The target is D-ribose pyranase, an enzyme that interconverts the ring forms of ribose. Its site consists of an exposed strand, the loop leading into it and neighboring helical surface, where lysines flank a partly hydrophobic patch.

Target sequence: MLKGGILNAQLAHVLADLGHKDTLVVSDAGLPVPDGVEKVDLAWKPNEPKYLDVLKEILSSIVVEKAILAKELKTVSPDMHQKILEVLPKDIPIEYVDHVDLKEKSKSSRAIVRTGEFTPYPSVILVCACAY

The starting design, an 89-residue minibinder: GEYAFILEIVERDGYSARAYIDYDEEPTGDPNIVELNAEITVYIKDKNGNEYTLYFEDTLEVDKEYESIIDVLADAMYDAVDAYIKELQ

Predicted complex (target, then binder):
């Protein structure tokens, strides 16, 4: 039995499989998962697991060079926006796009990690960097 | 703006800080030179635990051939924060 870290085998496999420029989405409960994109469904009930808890754990495991967020996050969920900024890596660019465009960009992601989060618009596209 | 990044100052002249830098790029007549329109928010904590929020806007030109956008905006943030801390003292 693993002592700690990510116990979910599907999530651990996805994270280990990520290469340079691959993208990973961490989403709220409502984000649609496009055909052909791997769904890592962690949601088991409303607001469980919380988006920020999942995001923090993923960010501790991978190197990220860019994040993409929805413009709507800034205006509809400003408290969540501030909390996301507190956990994202420093010194990387953050790009804001309309939520419609975020959903379109998610079609090319390696996977979408679905949390139970009910806060609207928190979904982030993480662009992976090379660790060396 | 359409772009942002986060800076952290771990220790500088008795304070620490975290900055959120939100900006847009506008083209100029030169393809290598962009105009940056930045909104910068800095959360500052001094050595006594006092907390401050500094907000300012700046317009800069950057020659992308010789300069980094992140470095130029970071320098603007450092200058503003240094001036602000000096006024508090």
């Amino acid at each position: 039995m693993l002592k700690g870290g990510i116990l979910n085998a599907q999530l651990a496999h996805v994270l280990a499989d990520l290469g340079h420029k691959d993208t990973l989405v961490v989403s709220d409960a409502g984000l649609p998962v496009p055909d052909g994109v791997e769904k890592v469904d962690l949601a088991w009930k409303p607001n469980e697991p919380k988006y920020l808890d999942v995001l923090k754990e993923i960010l501790s495991s991978i190197v990220v060079e860019k994040a993409i967020l929805a413009k709507e996050l800034k205006t509809v969920s400003p408290d969540m926006h501030q909390k996301i900024l507190e956990v994202l890596p420093k010194d990387i660019p953050i790009e804001y796009v309309d939520h419609v465009d975020l959903k379109e960009k998610s079609k090319s992601s390696r996977a979408i990690v679905r949390t139970g989060e009910f806060t609207p618009y928190p979904s982030v596209i993480l662009v992976c960097a090379c660790a060396y | 703006g359409e772009y942002a990044f986060i800076l952290e100052i771990v220790e500088r002249d008795g304070y620490s800080a975290r900055a959120y830098i939100d900006y847009d790029e506008e083209p100029t007549g030169d393809p290598n030179i962009v105009e940056l329109n930045a909104e910068i928010t800095v959360y500052i904590k001094d050595k006594n635990g006092n907390e401050y929020t500094l907000y300012f806007e700046d317009t800069l030109e950057v020659d992308k051939e010789y300069e980094s956008i992140i470095d130029v905006l970071a320098d603007a943030m450092y200058d503003a924060v240094d001036a602000y801390i000096k006024e508090l003292q």

All structures and binding outcomes here are computed predictions, with no affinity measurement behind them.

The binder's first strand pairs with the target through backbone hydrogen bonds, from E2, A4 and I6 to target Y96, I94 and D91 respectively. Its second strand presents Y20 and D22 to the helical surface. Residues named here from 71 upward are the target's, and lower numbers are the binder's. Each step modifies the best design so far, called the reference, and is judged against it. Only improvements are carried forward.

Should Y3S be made, predicted recognition of the target deteriorates sharply. Binder Y3 rests against target E95, whereas the serine variant has no reliably modelled bound arrangement. Serine is probably too small to replace the surface that the ring lays over the target strand.

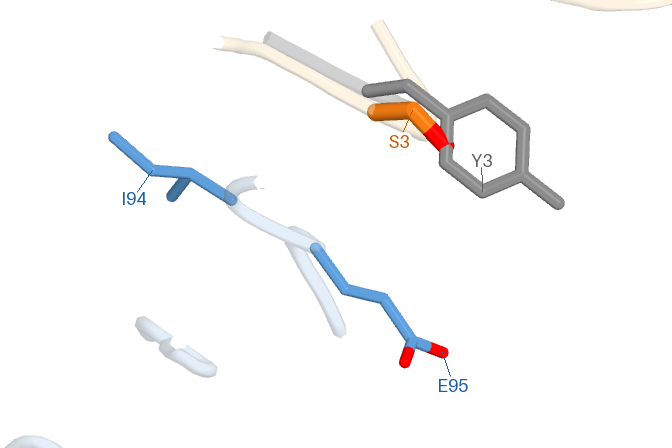
Y3S beside target I94 and E95, with the old side chain gray, the new one orange and target residues blue. These views use one predicted model apiece and draw its polar contacts as dashes; a bond that most other predictions lack is treated as absent in the text.

With the D22F variant, the binder is predicted to bind far better. Aspartate forms a salt bridge with target K74; phenylalanine instead lies against H81 and Y96, which suggests that this patch rewards an aromatic partner. Binder E2 takes up a bridge to K74 as G1 loses its hydrogen bond there, and Y20 shifts its hydrogen bond from Y96 to Q82. The variant becomes the reference.

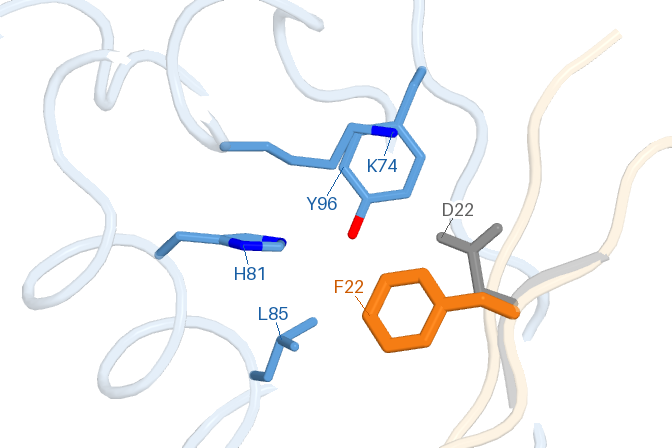
D22F among target K74, H81, L85 and Y96.

The E8R variant is a much weaker binder than the reference in the prediction. E8 lies against target K90, and with arginine the binder cannot be placed with confidence. Repulsion between the two positive side chains is a plausible cause.

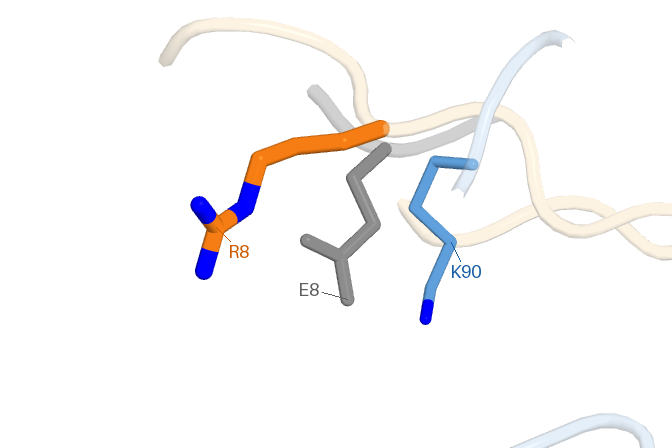
E8R near target K90, overlaid on the reference pose.

When it comes to A4I, computed binding gets far worse. Isoleucine keeps the backbone bond to target I94 and the contact with Y96, and adds packing against I94. However, binder Y20 loses both Q82 and L85, so the extra bulk may displace this neighbor.

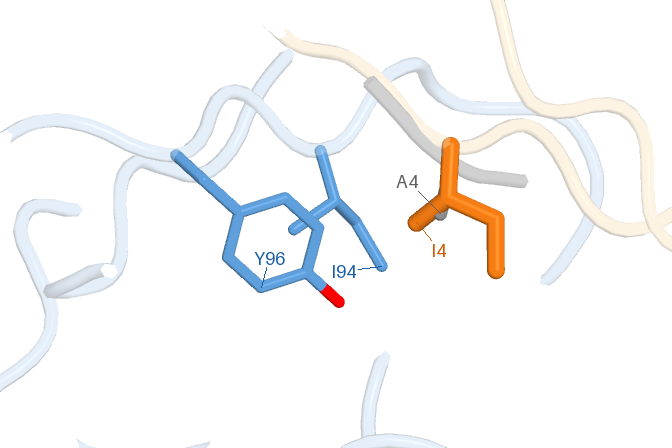
A4I beside target I94 and Y96.

Should Y3V/I6V be introduced, recognition is expected to fall steeply. Position 3 exchanges target E95 for P93, position 6 lets go of L85, and E2 loses its salt bridge to K74. The replacements are not tested separately, although the result agrees with the earlier cost of removing Y3.

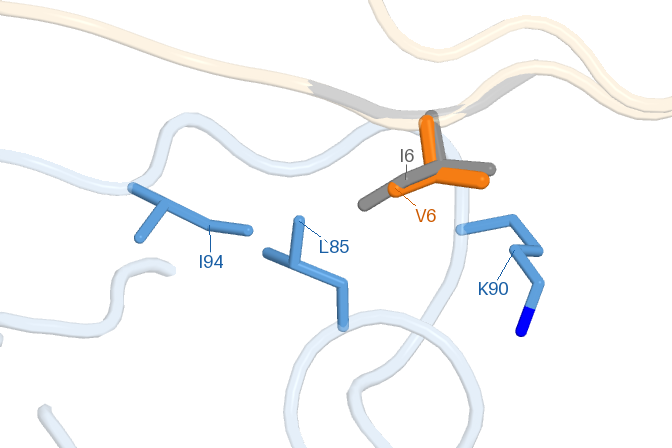
I6V with target L85, K90 and I94.

The E8M variant binds much worse in the model. The glutamate's contact with target K90 gives way to an uncertain placement of the whole binder. Since methionine is long but neutral, the negative charge appears to matter at this position.

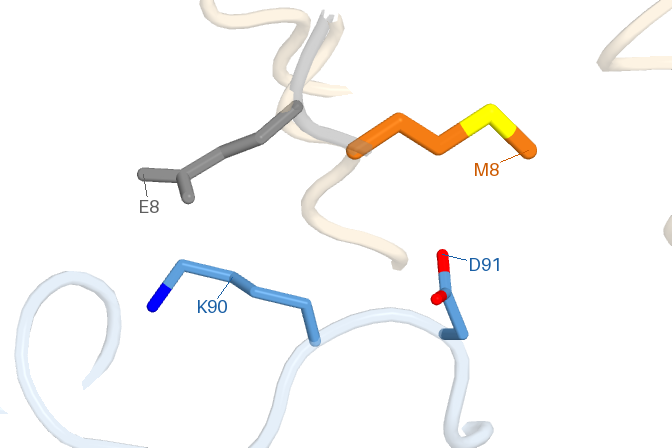
E8M near target K90 and D91, overlaid on the reference pose.

The F5Y/Y20D variant is predicted to be a far weaker binder than the reference. Y5 settles against target D91 and I92, where F5 only grazes the loop. D20, however, gives up the hydrogen bond to Q82 and the packing against L85, while I6 loses L85 and F22 loses Y96. These losses may outweigh the added loop contact, but neither replacement is isolated.

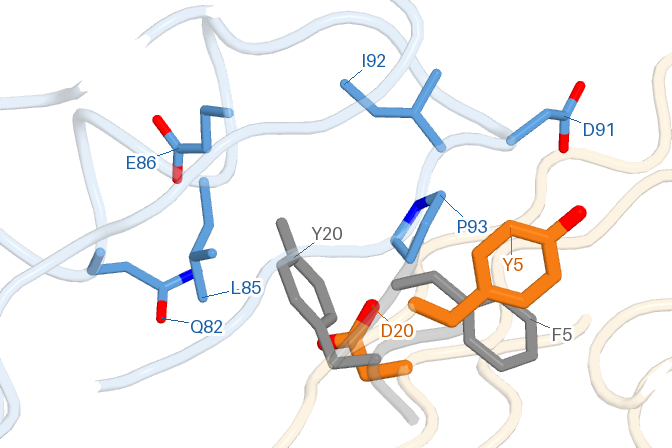
F5Y/Y20D with target Q82, L85, E86 and D91 to P93.

As for T59V, predicted binding stays about where it was. Neither threonine nor valine at this position on the binder's fourth strand makes a lasting target contact, and the reference keeps T59.

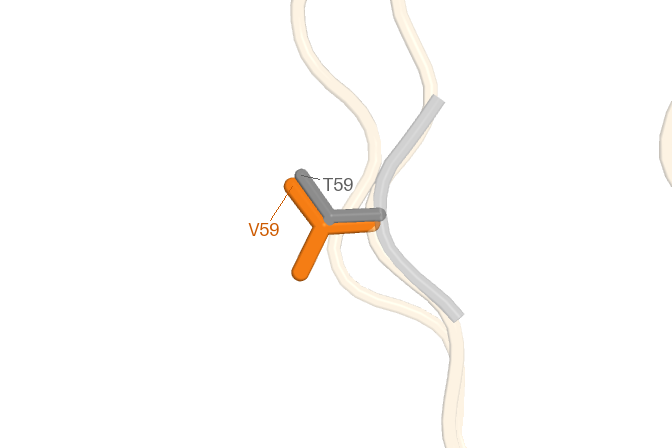
T59V, with no target residue close enough to be drawn.

Should I6V/D24L be made, modelled recognition improves. Valine here preserves the isoleucine's contacts with target L85 and K90 and its backbone bond to D91. Position 24, on the second strand, has no persistent target contact before or after. The contacts do not explain the gain or assign it to either replacement. Both enter the reference.

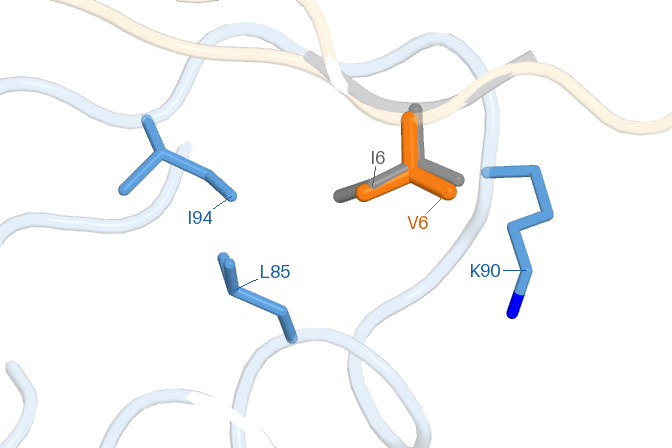
I6V beside target L85, K90 and I94.

With A4I on this new reference, the design is predicted to bind worse. Isoleucine adds packing against target L85 and I94, but binder F22 loses H81 and E2 no longer rests against K71. Again, a larger residue at position 4 seems to gain contacts at its neighbors' expense.

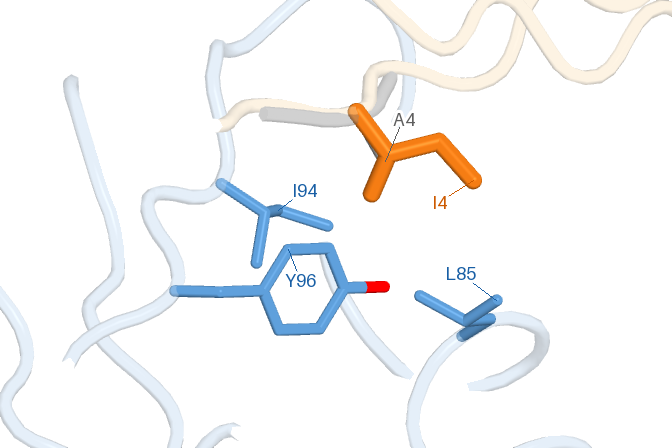
A4I among target L85, I94 and Y96.

The E2I variant is computed to be a weaker binder than the reference. Isoleucine retains the backbone bond and packing with target Y96 but cannot form the glutamate's salt bridges to K71 and K74. Losing that charge pairing probably accounts for the decline, despite a new contact between F22 and K74.

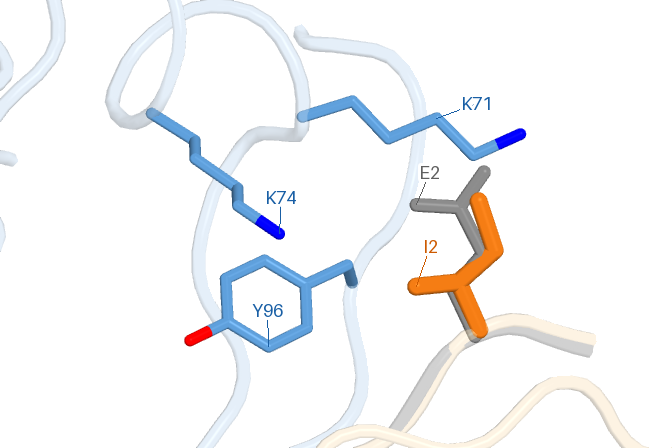
E2I with target K71, K74 and Y96.

In the case of Y3R/A4G, predicted binding gets much worse. In the reference, Y3 covers target E95 and A4 touches Y96; the variant yields no dependable complex. Arginine might in principle pair with E95, but the ring is gone and glycine tends to loosen a strand. Either replacement could be responsible.

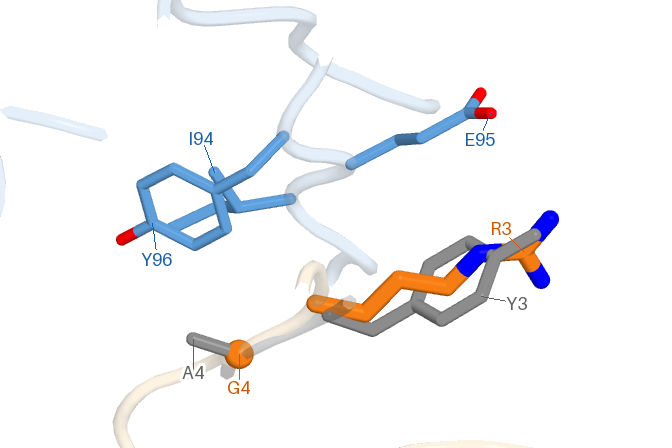
Y3R/A4G along target I94, E95 and Y96, overlaid on the reference pose.

Should E8A/Y20R be introduced, expected recognition deteriorates greatly. The pair removes both the acid beside target K90 and the tyrosine that engages Q82 and L85. The binder's position becomes uncertain, and the two effects cannot be separated.

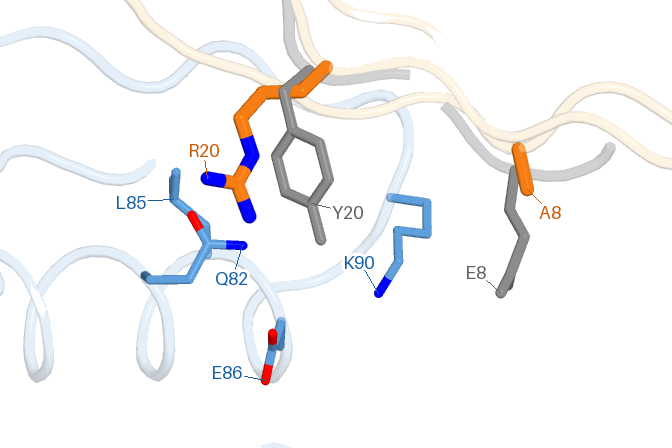
E8A/Y20R near target Q82, L85, E86 and K90, overlaid on the reference pose.

The Y20T variant is predicted to bind less well. Tyrosine hydrogen-bonds to target Q82 and leans on L85, whereas threonine only brushes L85. It still has a hydroxyl group but apparently lacks the reach to use it here.

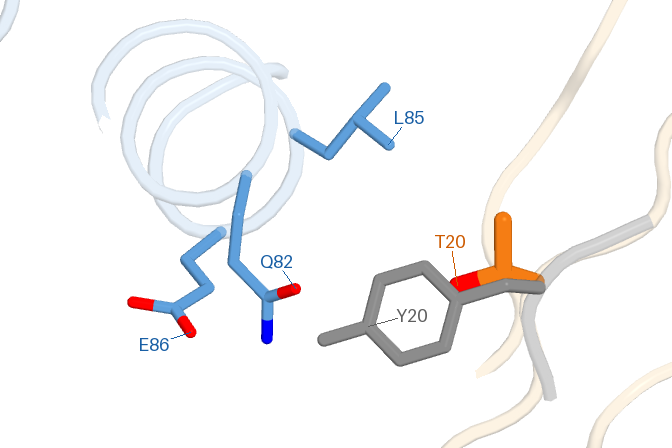
Y20T facing target Q82, L85 and E86.

The E2R variant is modelled as a far weaker binder than the reference. A positive side chain replaces the acid that bridges target K71 and K74, and no convincing bound arrangement emerges. The penalty exceeds that of neutral isoleucine, consistent with repulsion added to lost attraction.

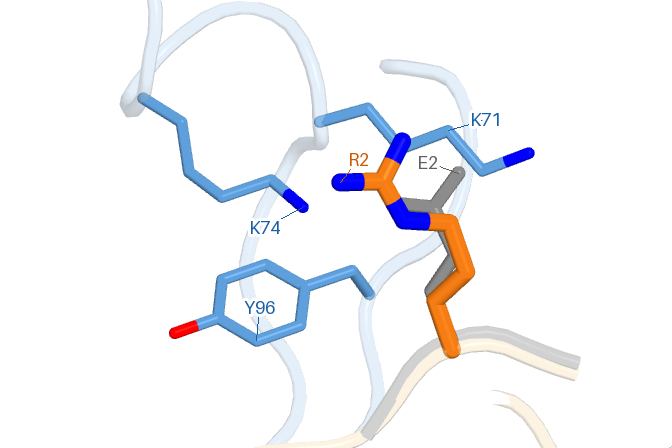
E2R near target K71, K74 and Y96, overlaid on the reference pose.

When it comes to V6W/Y20I, computed binding gets worse. Tryptophan keeps the links to target K90 and D91, touches P89, and trades packing against L85 for hydrogen bonds to the backbone of L85 and L88. I20 loses Q82 and scarcely reaches L85. That resembles Y20T, so the tryptophan's own effect remains unknown.

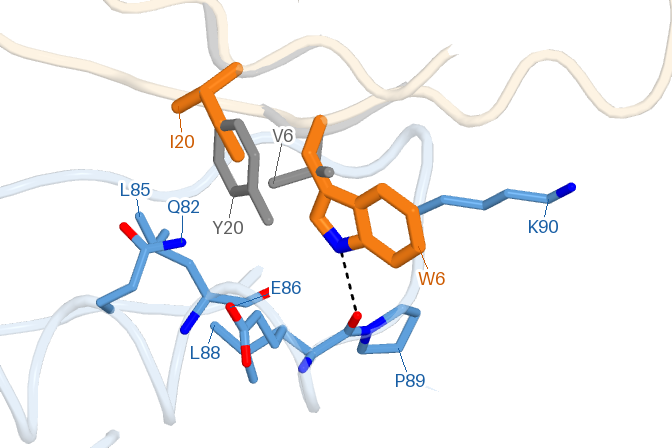
V6W/Y20I with target Q82, L85, E86 and L88 to K90.

Should A4K/I70R be made, predicted recognition drops sharply. A4 sits against target Y96, and I70, on the binder's first helix, against P93. With both replaced, the model cannot settle on a complex. Long, charged side chains probably fit poorly at these nonpolar contacts, though the share of each is unresolved.

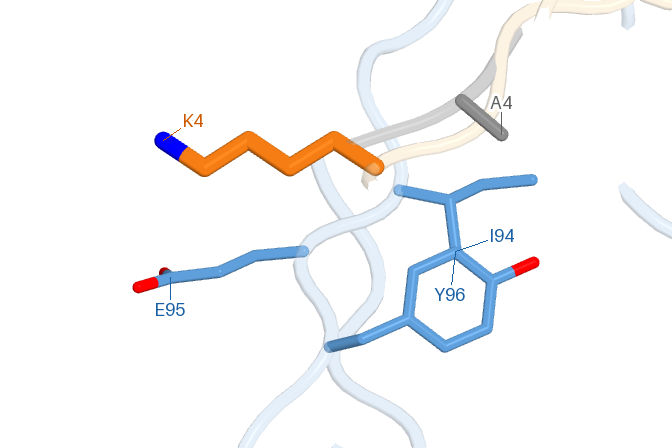
A4K beside target I94, E95 and Y96, overlaid on the reference pose.

With L7H, the design is expected to bind better. Leucine simply rests against target D91; histidine keeps that contact and adds a hydrogen bond to it. A polar ring seems the better partner for this acidic loop residue, and H7 joins the reference.

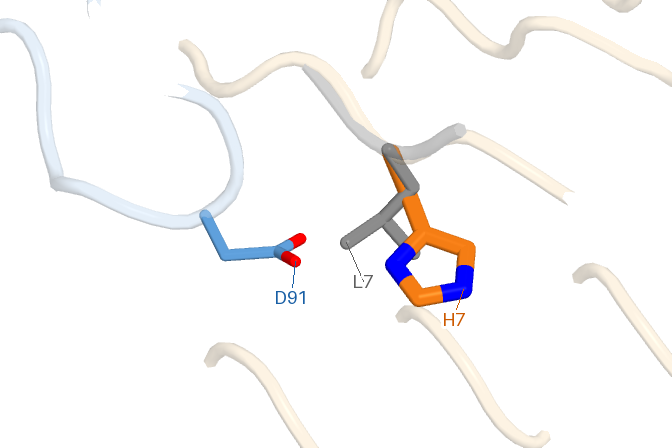
L7H beside target D91.

The F5Q variant is a weaker binder than the reference by prediction. Both side chains only skim the target around I92, but binder F22 shifts off Y96 and gains L85, while A4 gains packing against I94. The effect may be indirect, with phenylalanine helping to hold the binder's sheet in position.

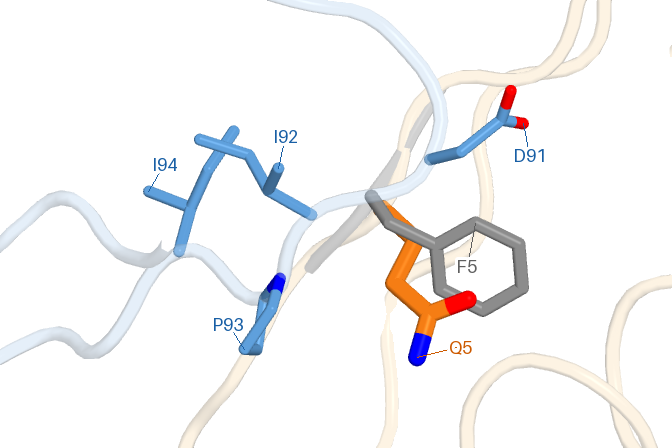
F5Q near target D91, I92, P93 and I94.

The best design overall carries I6V/L7H/D22F/D24L. It is predicted to bind far better than the starting design, and its interface is modelled with confidence.

Final sequence: GEYAFVHEIVERDGYSARAYIFYLEEPTGDPNIVELNAEITVYIKDKNGNEYTLYFEDTLEVDKEYESIIDVLADAMYDAVDAYIKELQ

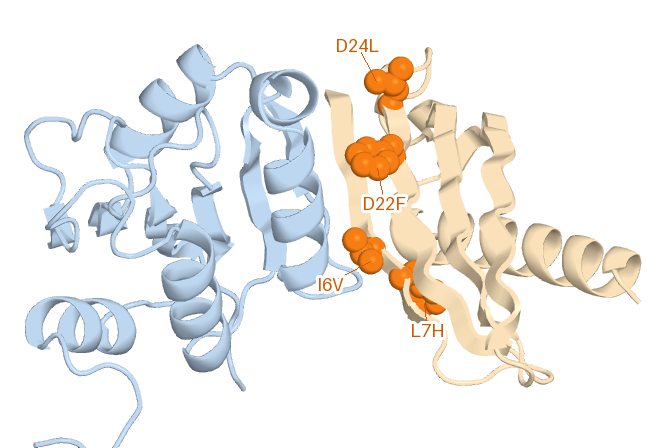
The final complex, with the target pale blue, the binder pale orange and side chains that differ from the start as orange spheres.

The predictions favor a binder whose first strand pairs with target Y96, I94 and D91 through the backbone of positions 2, 4 and 6. Along that strand they prefer glutamate at 2 and 8, beside the target's lysines, tyrosine at 3 over E95, a small alanine at 4, and a hydrogen-bonding histidine at 7 against D91. Phenylalanine is best retained at 5. Position 6 accommodates a branched hydrophobic residue, with valine favored only as tested together with L24. On the second strand, aromatic rings carry the interface: Y20 reaches target Q82 and L85, and F22 covers H81 and Y96. Binder I70 adds contact with the target loop.

The predictions disfavor neutral or positive replacements for the two glutamates, added bulk at 4, and loss of the ring at 3, 5 or 20. They also caution against any added contact that pulls Y20 or F22 away from the target.